Biochemist: The target is the carbohydrate diacid transcriptional activator CdaR from Clostridium magnum, possibly one domain of it: MEECSENIDVVDFCHPSLLQLIDYDKKNNTLHAHTLYSYLMNNKSKAKTALALNISRNTLIYRINQINKIIKKDLSDENFAFKLLFSYKVLEFAGEEDNVFGRKNTPMVHETRG

The starting minibinder has 91 residues: HEEDFAARFEALAERARALLASGRADPRLVRFALHLAEPLEELAKQMEEYFEERREDERARRERAEFLRIMRDTYRRVERLIDRLESEADQ

Predicted starting complex, target first:
Amino acid sequence: MEECSENIDVVDFCHPSLLQLIDYDKKNNTLHAHTLYSYLMNNKSKAKTALALNISRNTLIYRINQINKIIKKDLSDENFAFKLLFSYKVLEFAGEEDNVFGRKNTPMVHETRG
Amino acid sequence: HEEDFAARFEALAERARALLASGRADPRLVRFALHLAEPLEELAKQMEEYFEERREDERARRERAEFLRIMRDTYRRVERLIDRLESEADQ
Repeated sequence: MEECSENIDVVDFCHPSLLQLIDYDKKNNTLHAHTLYSYLMNNKSKAKTALALNISRNTLIYRINQINKIIKKDLSDENFAFKLLFSYKVLEFAGEEDNVFGRKNTPMVHETRG
Repeated sequence: HEEDFAARFEALAERARALLASGRADPRLVRFALHLAEPLEELAKQMEEYFEERREDERARRERAEFLRIMRDTYRRVERLIDRLESEADQ
């Protein structure tokens, strides 16, 4: 991923907290970046997010607490949430959805051609 | 207006679409620039509406100031990408 030298500075468009969370997920075999995305897309509703992810509310609360420990920033801050959502959009285009949504160590930009 | 970031991101998207139509720049990178500029236009509109609805809230007014700083920084980053692509297209 960081070895894709011909990409533009995709990392420069992503908030470092999201990159940190993705790195944590790779090292720990977790899905925290996916959980955070679903949380933001469900207007930070724990009830809606737990339903969307098909997990218990207690499991979601635990994951959100872990995410908060890792990123150490206030998710209720609408400007921070905006930066995160923009970062997810960047990763989506760069073909890095698998790193966010459950596939680890998978090369990202196989199908990109000019 | 300089603080009308929706209009400013729309203008960046138009520049990226022109680059794509010209065929003179790397289409993957031009499509990346467009992929950034178009949703930024919409998000800027949504955030302006959010802050307008809360214009009498002192805390929201302070948050809007930070939002504008974020938009300026984001705009300059996308603008630099498009500037590079236009420069390369002219070679």

Which site are we discussing?

Structural biologist: On the target, it comprises helical residues Val10, Asp12, Phe13, Glu78, Asn79, Phe82, Lys83, Leu85, Phe86, Lys89, Val90 and Phe93, plus loop residues Ile8, Asp74, Ser76 and Asp77. All structures and outcomes here are computed, not measured.

Biochemist: What do p.Arg69Glu and p.Arg77Gln do together in the binder's helix 3?

Structural biologist: The starting design has no reliable placement, so neither arginine has assignable contacts. The mutant ranks higher and becomes the reference. Gln77 hydrogen-bonds to the target's backbone at Asp12 and Phe13 and rests against its Phe13 and Phe86, while Glu69 grazes its Asn79. Neither mutation can be credited alone.

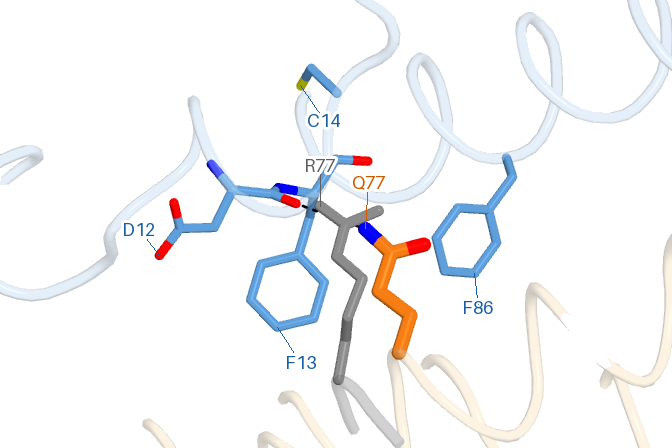
Close-up of p.Arg77Gln with target Asp12, Phe13, Cys14 and Phe86, showing the old side chain in gray, the new in orange and target residues in blue. These views use one predicted model apiece and draw its polar contacts as dashes; a bond that most other predictions lack is treated as absent in the text.

Biochemist: And p.Thr74Val, where the helix 3 threonine lies against target Phe82 and Phe86?

Structural biologist: Predicted binding is weaker, and the placement becomes uncertain. Valine is similar in size, so the hydroxyl may matter in this arrangement, though the contacts don't show why.

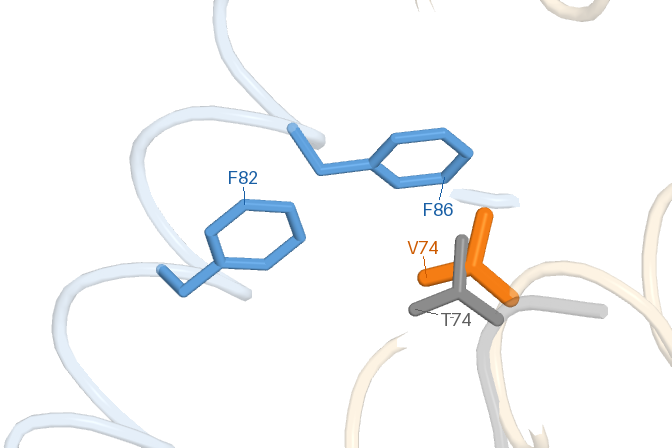
The p.Thr74Val mutation with target Phe82 and Phe86.

Biochemist: In helix 2, Pro39 only brushes target Lys89. What about p.Pro39Thr?

Structural biologist: The modelled interface improves greatly, making this the reference. Thr39 packs against Lys89. Binder Leu43 gains contact with target Phe86, and binder Met47 with target Glu78 and Phe82, while binder Thr74 and Leu81 leave target Phe86 and Phe13, respectively. Removing proline probably lets the helix seat better.

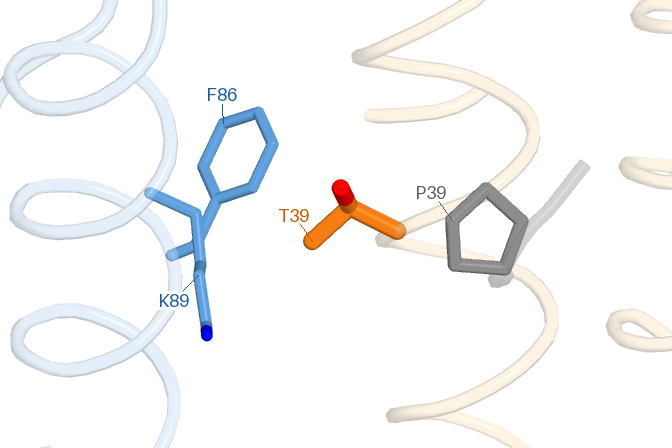
The p.Pro39Thr mutation with target Phe86 and Lys89.

Biochemist: Then p.Met47Ala, shortening that helix 2 contact with target Glu78 and Phe82?

Structural biologist: It ranks lower. Alanine makes no lasting contact and the binder shifts, suggesting that methionine's reach helps hold it.

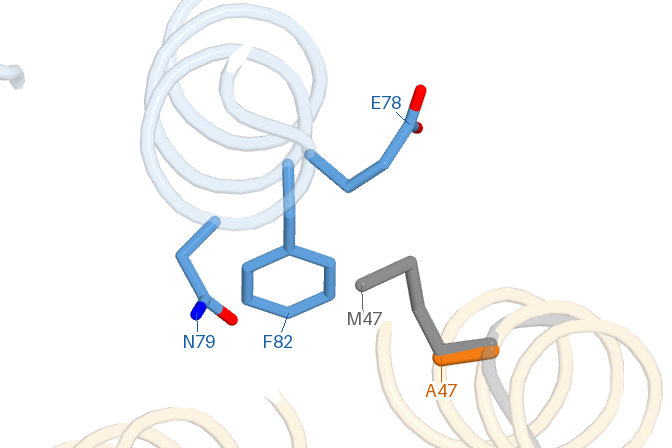
The p.Met47Ala mutation with target Glu78, Asn79 and Phe82.

Biochemist: Glu63, in helix 3, sits near the target's like-charged Asp77 and makes a backbone hydrogen bond to its Asn79. How does p.Glu63Leu fare?

Structural biologist: The modelled interface deteriorates sharply, with no dependable placement left. Leucine removes the repulsion, but presumably suits this polar edge poorly.

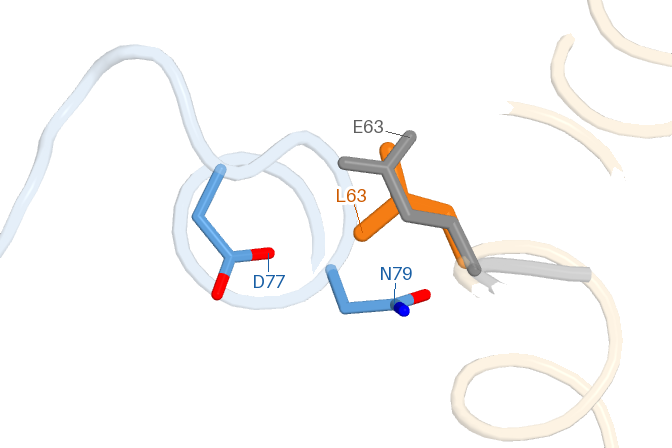
The p.Glu63Leu mutation, laid onto the earlier design's pose, with target Asp77 and Asn79.

Biochemist: What of p.Phe67Ala, whose helix 3 ring lies on target Phe82?

Structural biologist: Predicted binding is much weaker. Ala67 merely skims target Asn79, and binder Met47 loses target Glu78, although binder Thr74 regains target Phe86. A methyl group probably cannot replace the aromatic packing.

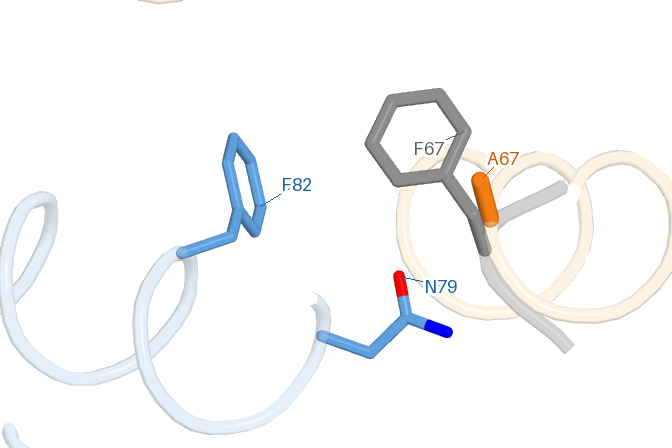
The p.Phe67Ala mutation with target Asn79 and Phe82.

Biochemist: Neighbouring Glu66 is close to target Asp77, and packs and hydrogen-bonds with target Asn79. What happens with p.Glu66Pro?

Structural biologist: It is predicted to be harmful. Proline hardly reaches Asn79 and, lacking an amide hydrogen, likely disturbs helix 3.

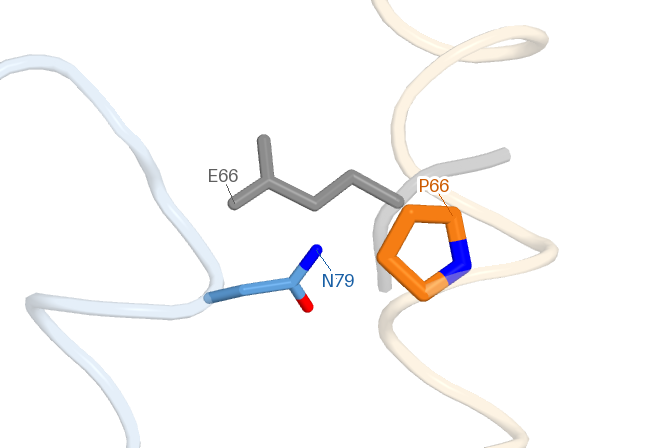
The p.Glu66Pro mutation with target Asn79.

Biochemist: And p.Met71Glu, replacing another helix 3 residue that touches target Phe82?

Structural biologist: This ranks higher and is carried forward. Glu71 has no persistent target contact, but binder Arg59 gains a salt bridge with target Asp74, and binder Phe67 now packs on target Asn79 as binder Glu66 stops doing so. The benefit seems indirect, perhaps from helix 3 settling differently.

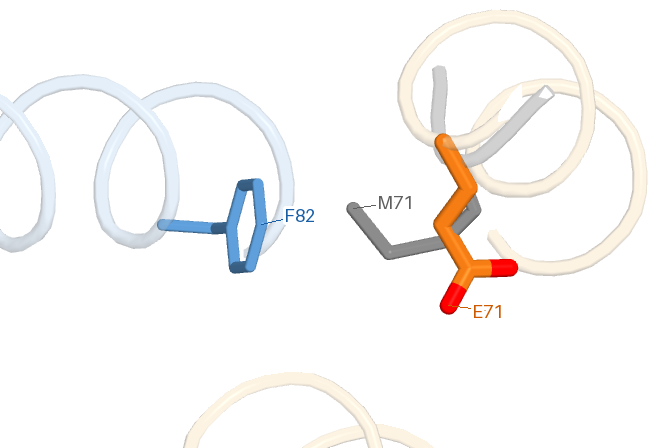
The p.Met71Glu mutation with target Phe82.

Biochemist: Ala44, in helix 2, scarcely meets target Phe82. What does p.Ala44Ile do?

Structural biologist: Predicted binding is stronger, so this becomes the reference. Isoleucine packs against the ring, plausibly filling spare room. Binder Glu63 also gains contact with target Glu78, and binder Glu66 is no longer close to target Asp77.

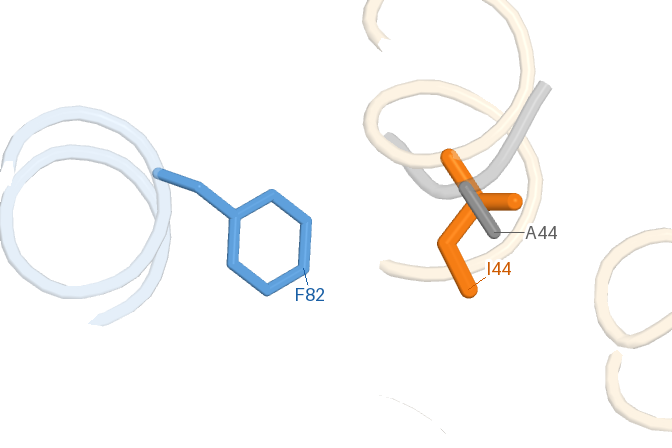
The p.Ala44Ile mutation with target Phe82.

Biochemist: Consider p.Glu63Gln with p.Glu66Arg. Glu63 sits near target Asp77, packs on its Glu78, and hydrogen-bonds with its Glu78 and Asn79. Glu66 just grazes that asparagine.

Structural biologist: The ranking is about the same, so the reference stays. Gln63 keeps only the backbone hydrogen bond to Asn79, Arg66 still grazes it, and binder Phe32 loses target Val10. Reduced repulsion may offset the lost contacts, but the mutations' effects cannot be separated.

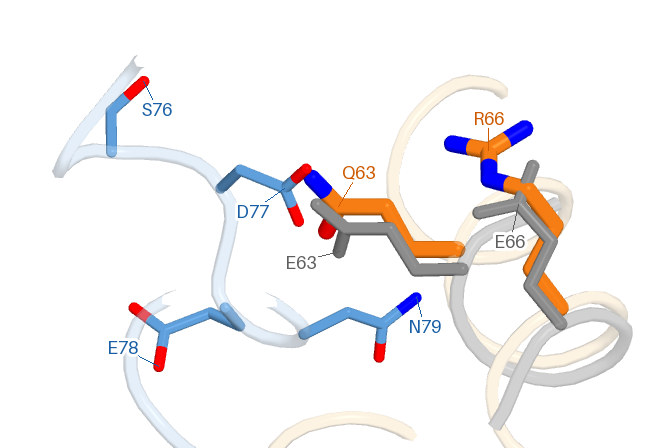
The p.Glu63Gln and p.Glu66Arg mutations with target Ser76, Asp77, Glu78 and Asn79.

Biochemist: How about p.Leu40Gln, where helix 2 presses on target Phe82 and Phe86?

Structural biologist: It is predicted to be harmless, without a gain. Glutamine touches both rings, so its methylene groups may substitute adequately for leucine.

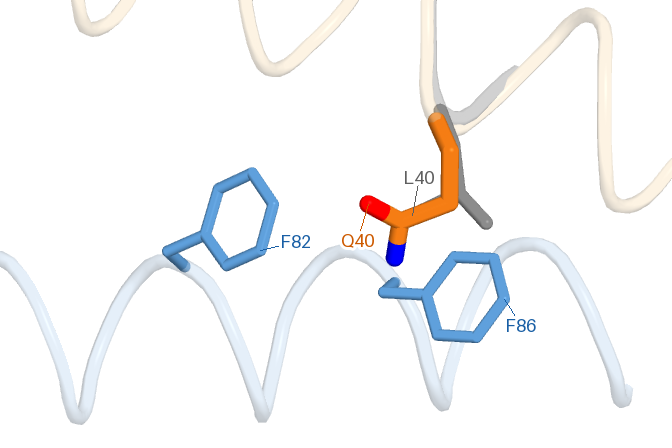
The p.Leu40Gln mutation with target Phe82 and Phe86.

Biochemist: Phe67 now rests on target Asn79 and Phe82. What about p.Phe67Ser?

Structural biologist: The modelled interface deteriorates. Serine hardly contacts Asn79, binder Thr39 loses target Phe86, and binder Arg59 loses its salt bridge and hydrogen bond to target Asp74 and Ser76. As with alanine, the missing bulk is the likely cause.

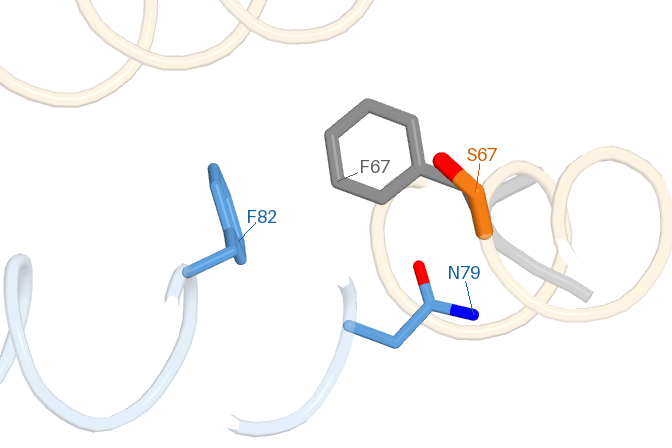
The p.Phe67Ser mutation with target Asn79 and Phe82.

Biochemist: And p.His35Tyr? That helix 2 histidine hydrogen-bonds to the backbone of target Lys89 and leans on target Phe93.

Structural biologist: Predicted binding is essentially unchanged. Tyrosine preserves both interactions and adds packing on Lys89, so either polar ring appears to serve.

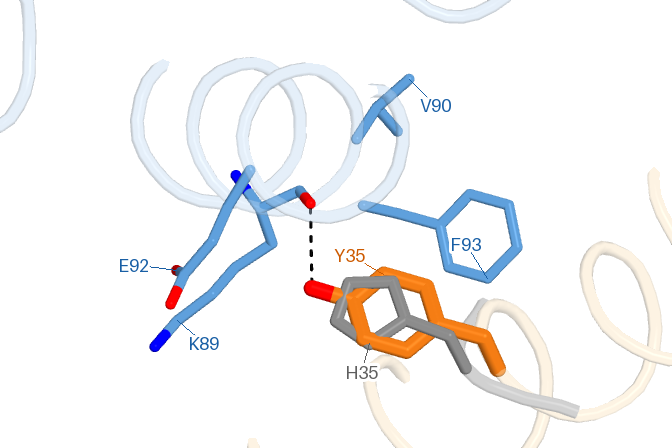
The p.His35Tyr mutation with target Lys89, Val90, Glu92 and Phe93.

Biochemist: What does p.Thr74Val do in this reference, where Thr74 has no regular target contact?

Structural biologist: The mutant ranks about level, and valine makes no regular contact either. The earlier penalty probably depended on this position lying in the interface.

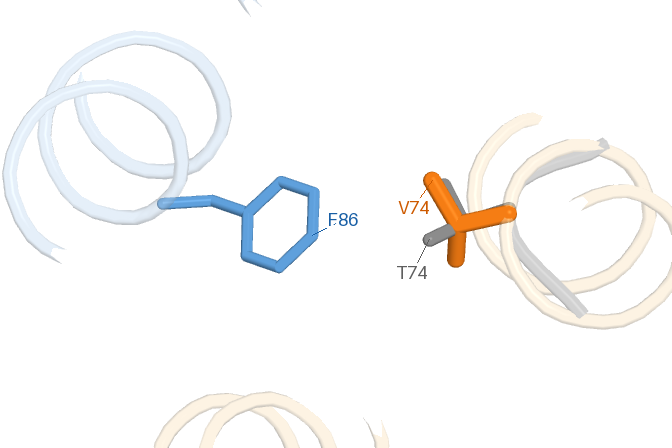
The p.Thr74Val mutation with target Phe86.

Biochemist: Leu43, in helix 2, touches target Phe82, Leu85 and Phe86. How does p.Leu43Ala compare?

Structural biologist: It ranks far lower. Alanine retains only Phe82. Binder Phe32, Thr39 and Leu81 lose target Val10, Phe86 and Ile8, respectively, though binder Thr74 picks up Phe86. Leucine appears to anchor the wider interface.

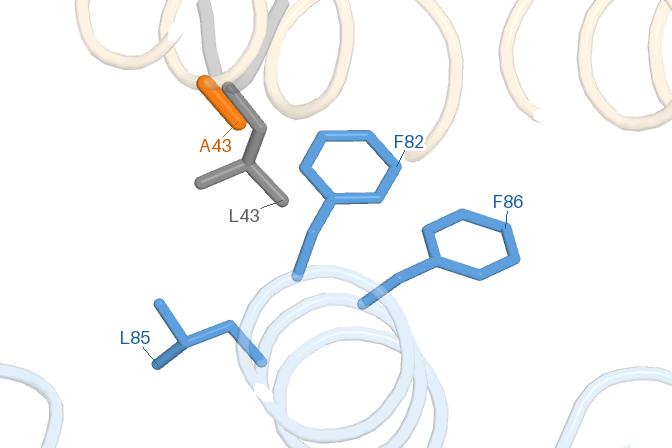
The p.Leu43Ala mutation with target Phe82, Leu85 and Phe86.

Biochemist: And p.Leu29Trp, at a helix 2 position without consistent target contact?

Structural biologist: The predicted effect is neutral. Tryptophan reaches target Ile8 and Val10, but these contacts may be too peripheral to help.

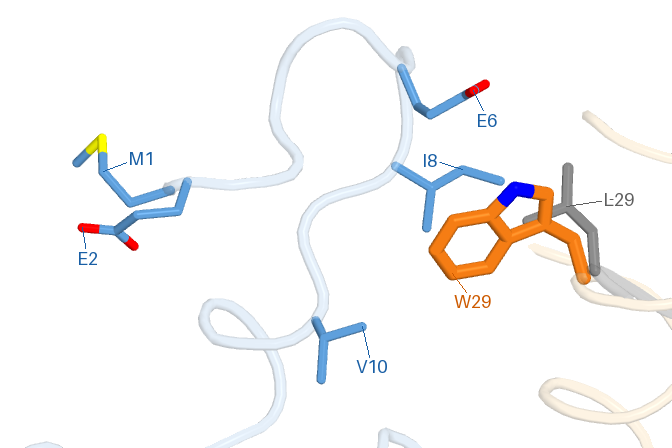
The p.Leu29Trp mutation with target Met1, Glu2, Glu6, Ile8 and Val10.

Biochemist: Adjacent Arg28 also lacks a stable target contact. What about p.Arg28Lys?

Structural biologist: The ranking barely moves. Lysine keeps the charge and likewise stays unengaged, which probably explains it.

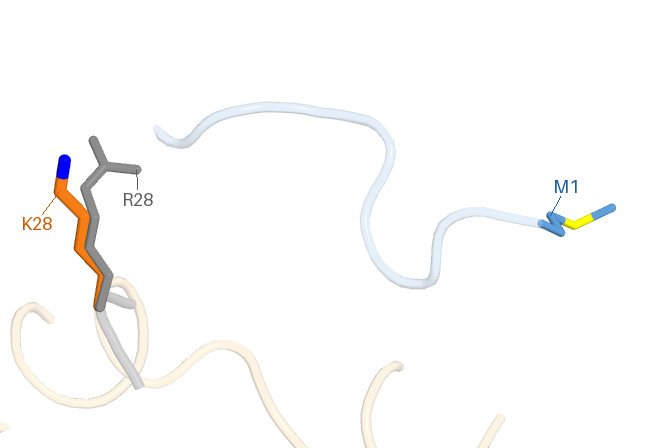
The p.Arg28Lys mutation with target Met1.

Biochemist: Which design is best overall?

Structural biologist: The one carrying p.Pro39Thr, p.Ala44Ile, p.Arg69Glu, p.Met71Glu and p.Arg77Gln. It ranks far higher than the start and has a confidently predicted interface. Its sequence is: HEEDFAARFEALAERARALLASGRADPRLVRFALHLAETLEELIKQMEEYFEERREDERARRERAEFLEIERDTYRQVERLIDRLESEADQ

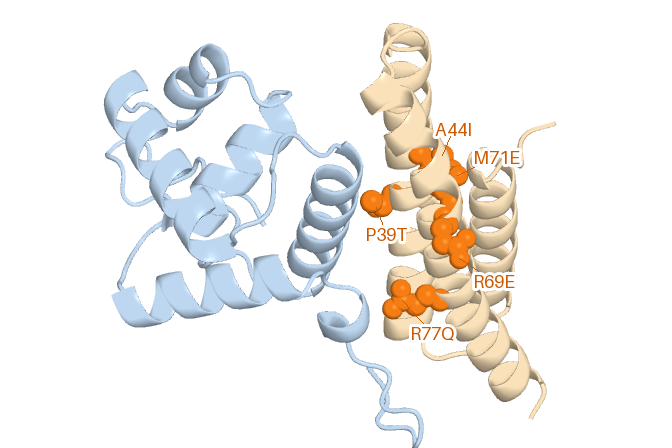
The final complex, with the target pale blue, the binder pale orange and side chains differing from the start as orange spheres.

Biochemist: So what does this target want from a binder?

Structural biologist: The predictions favor substantial hydrophobic side chains around the target's Phe82, Leu85 and Phe86, especially the binder's Leu43 and Phe67, supported by Ile44 and Met47. Binder position 40 accepts leucine or glutamine, and 39 prefers threonine to proline. Binder Phe32, Leu36, Tyr50, Ile70 and Leu81 extend the packing, though their individual importance is untested.

At the edges, the models favor polar partners: binder Arg59 for target Asp74 and Ser76, Gln77 for the target's backbone at Asp12, histidine or tyrosine at 35 for its backbone at Lys89, and a polar side chain at 63. Position 71 does better with glutamate than methionine, despite losing direct contact. The predictions argue against proline at binder positions 39 and 66, leucine at 63, and small side chains at 43, 47 and 67.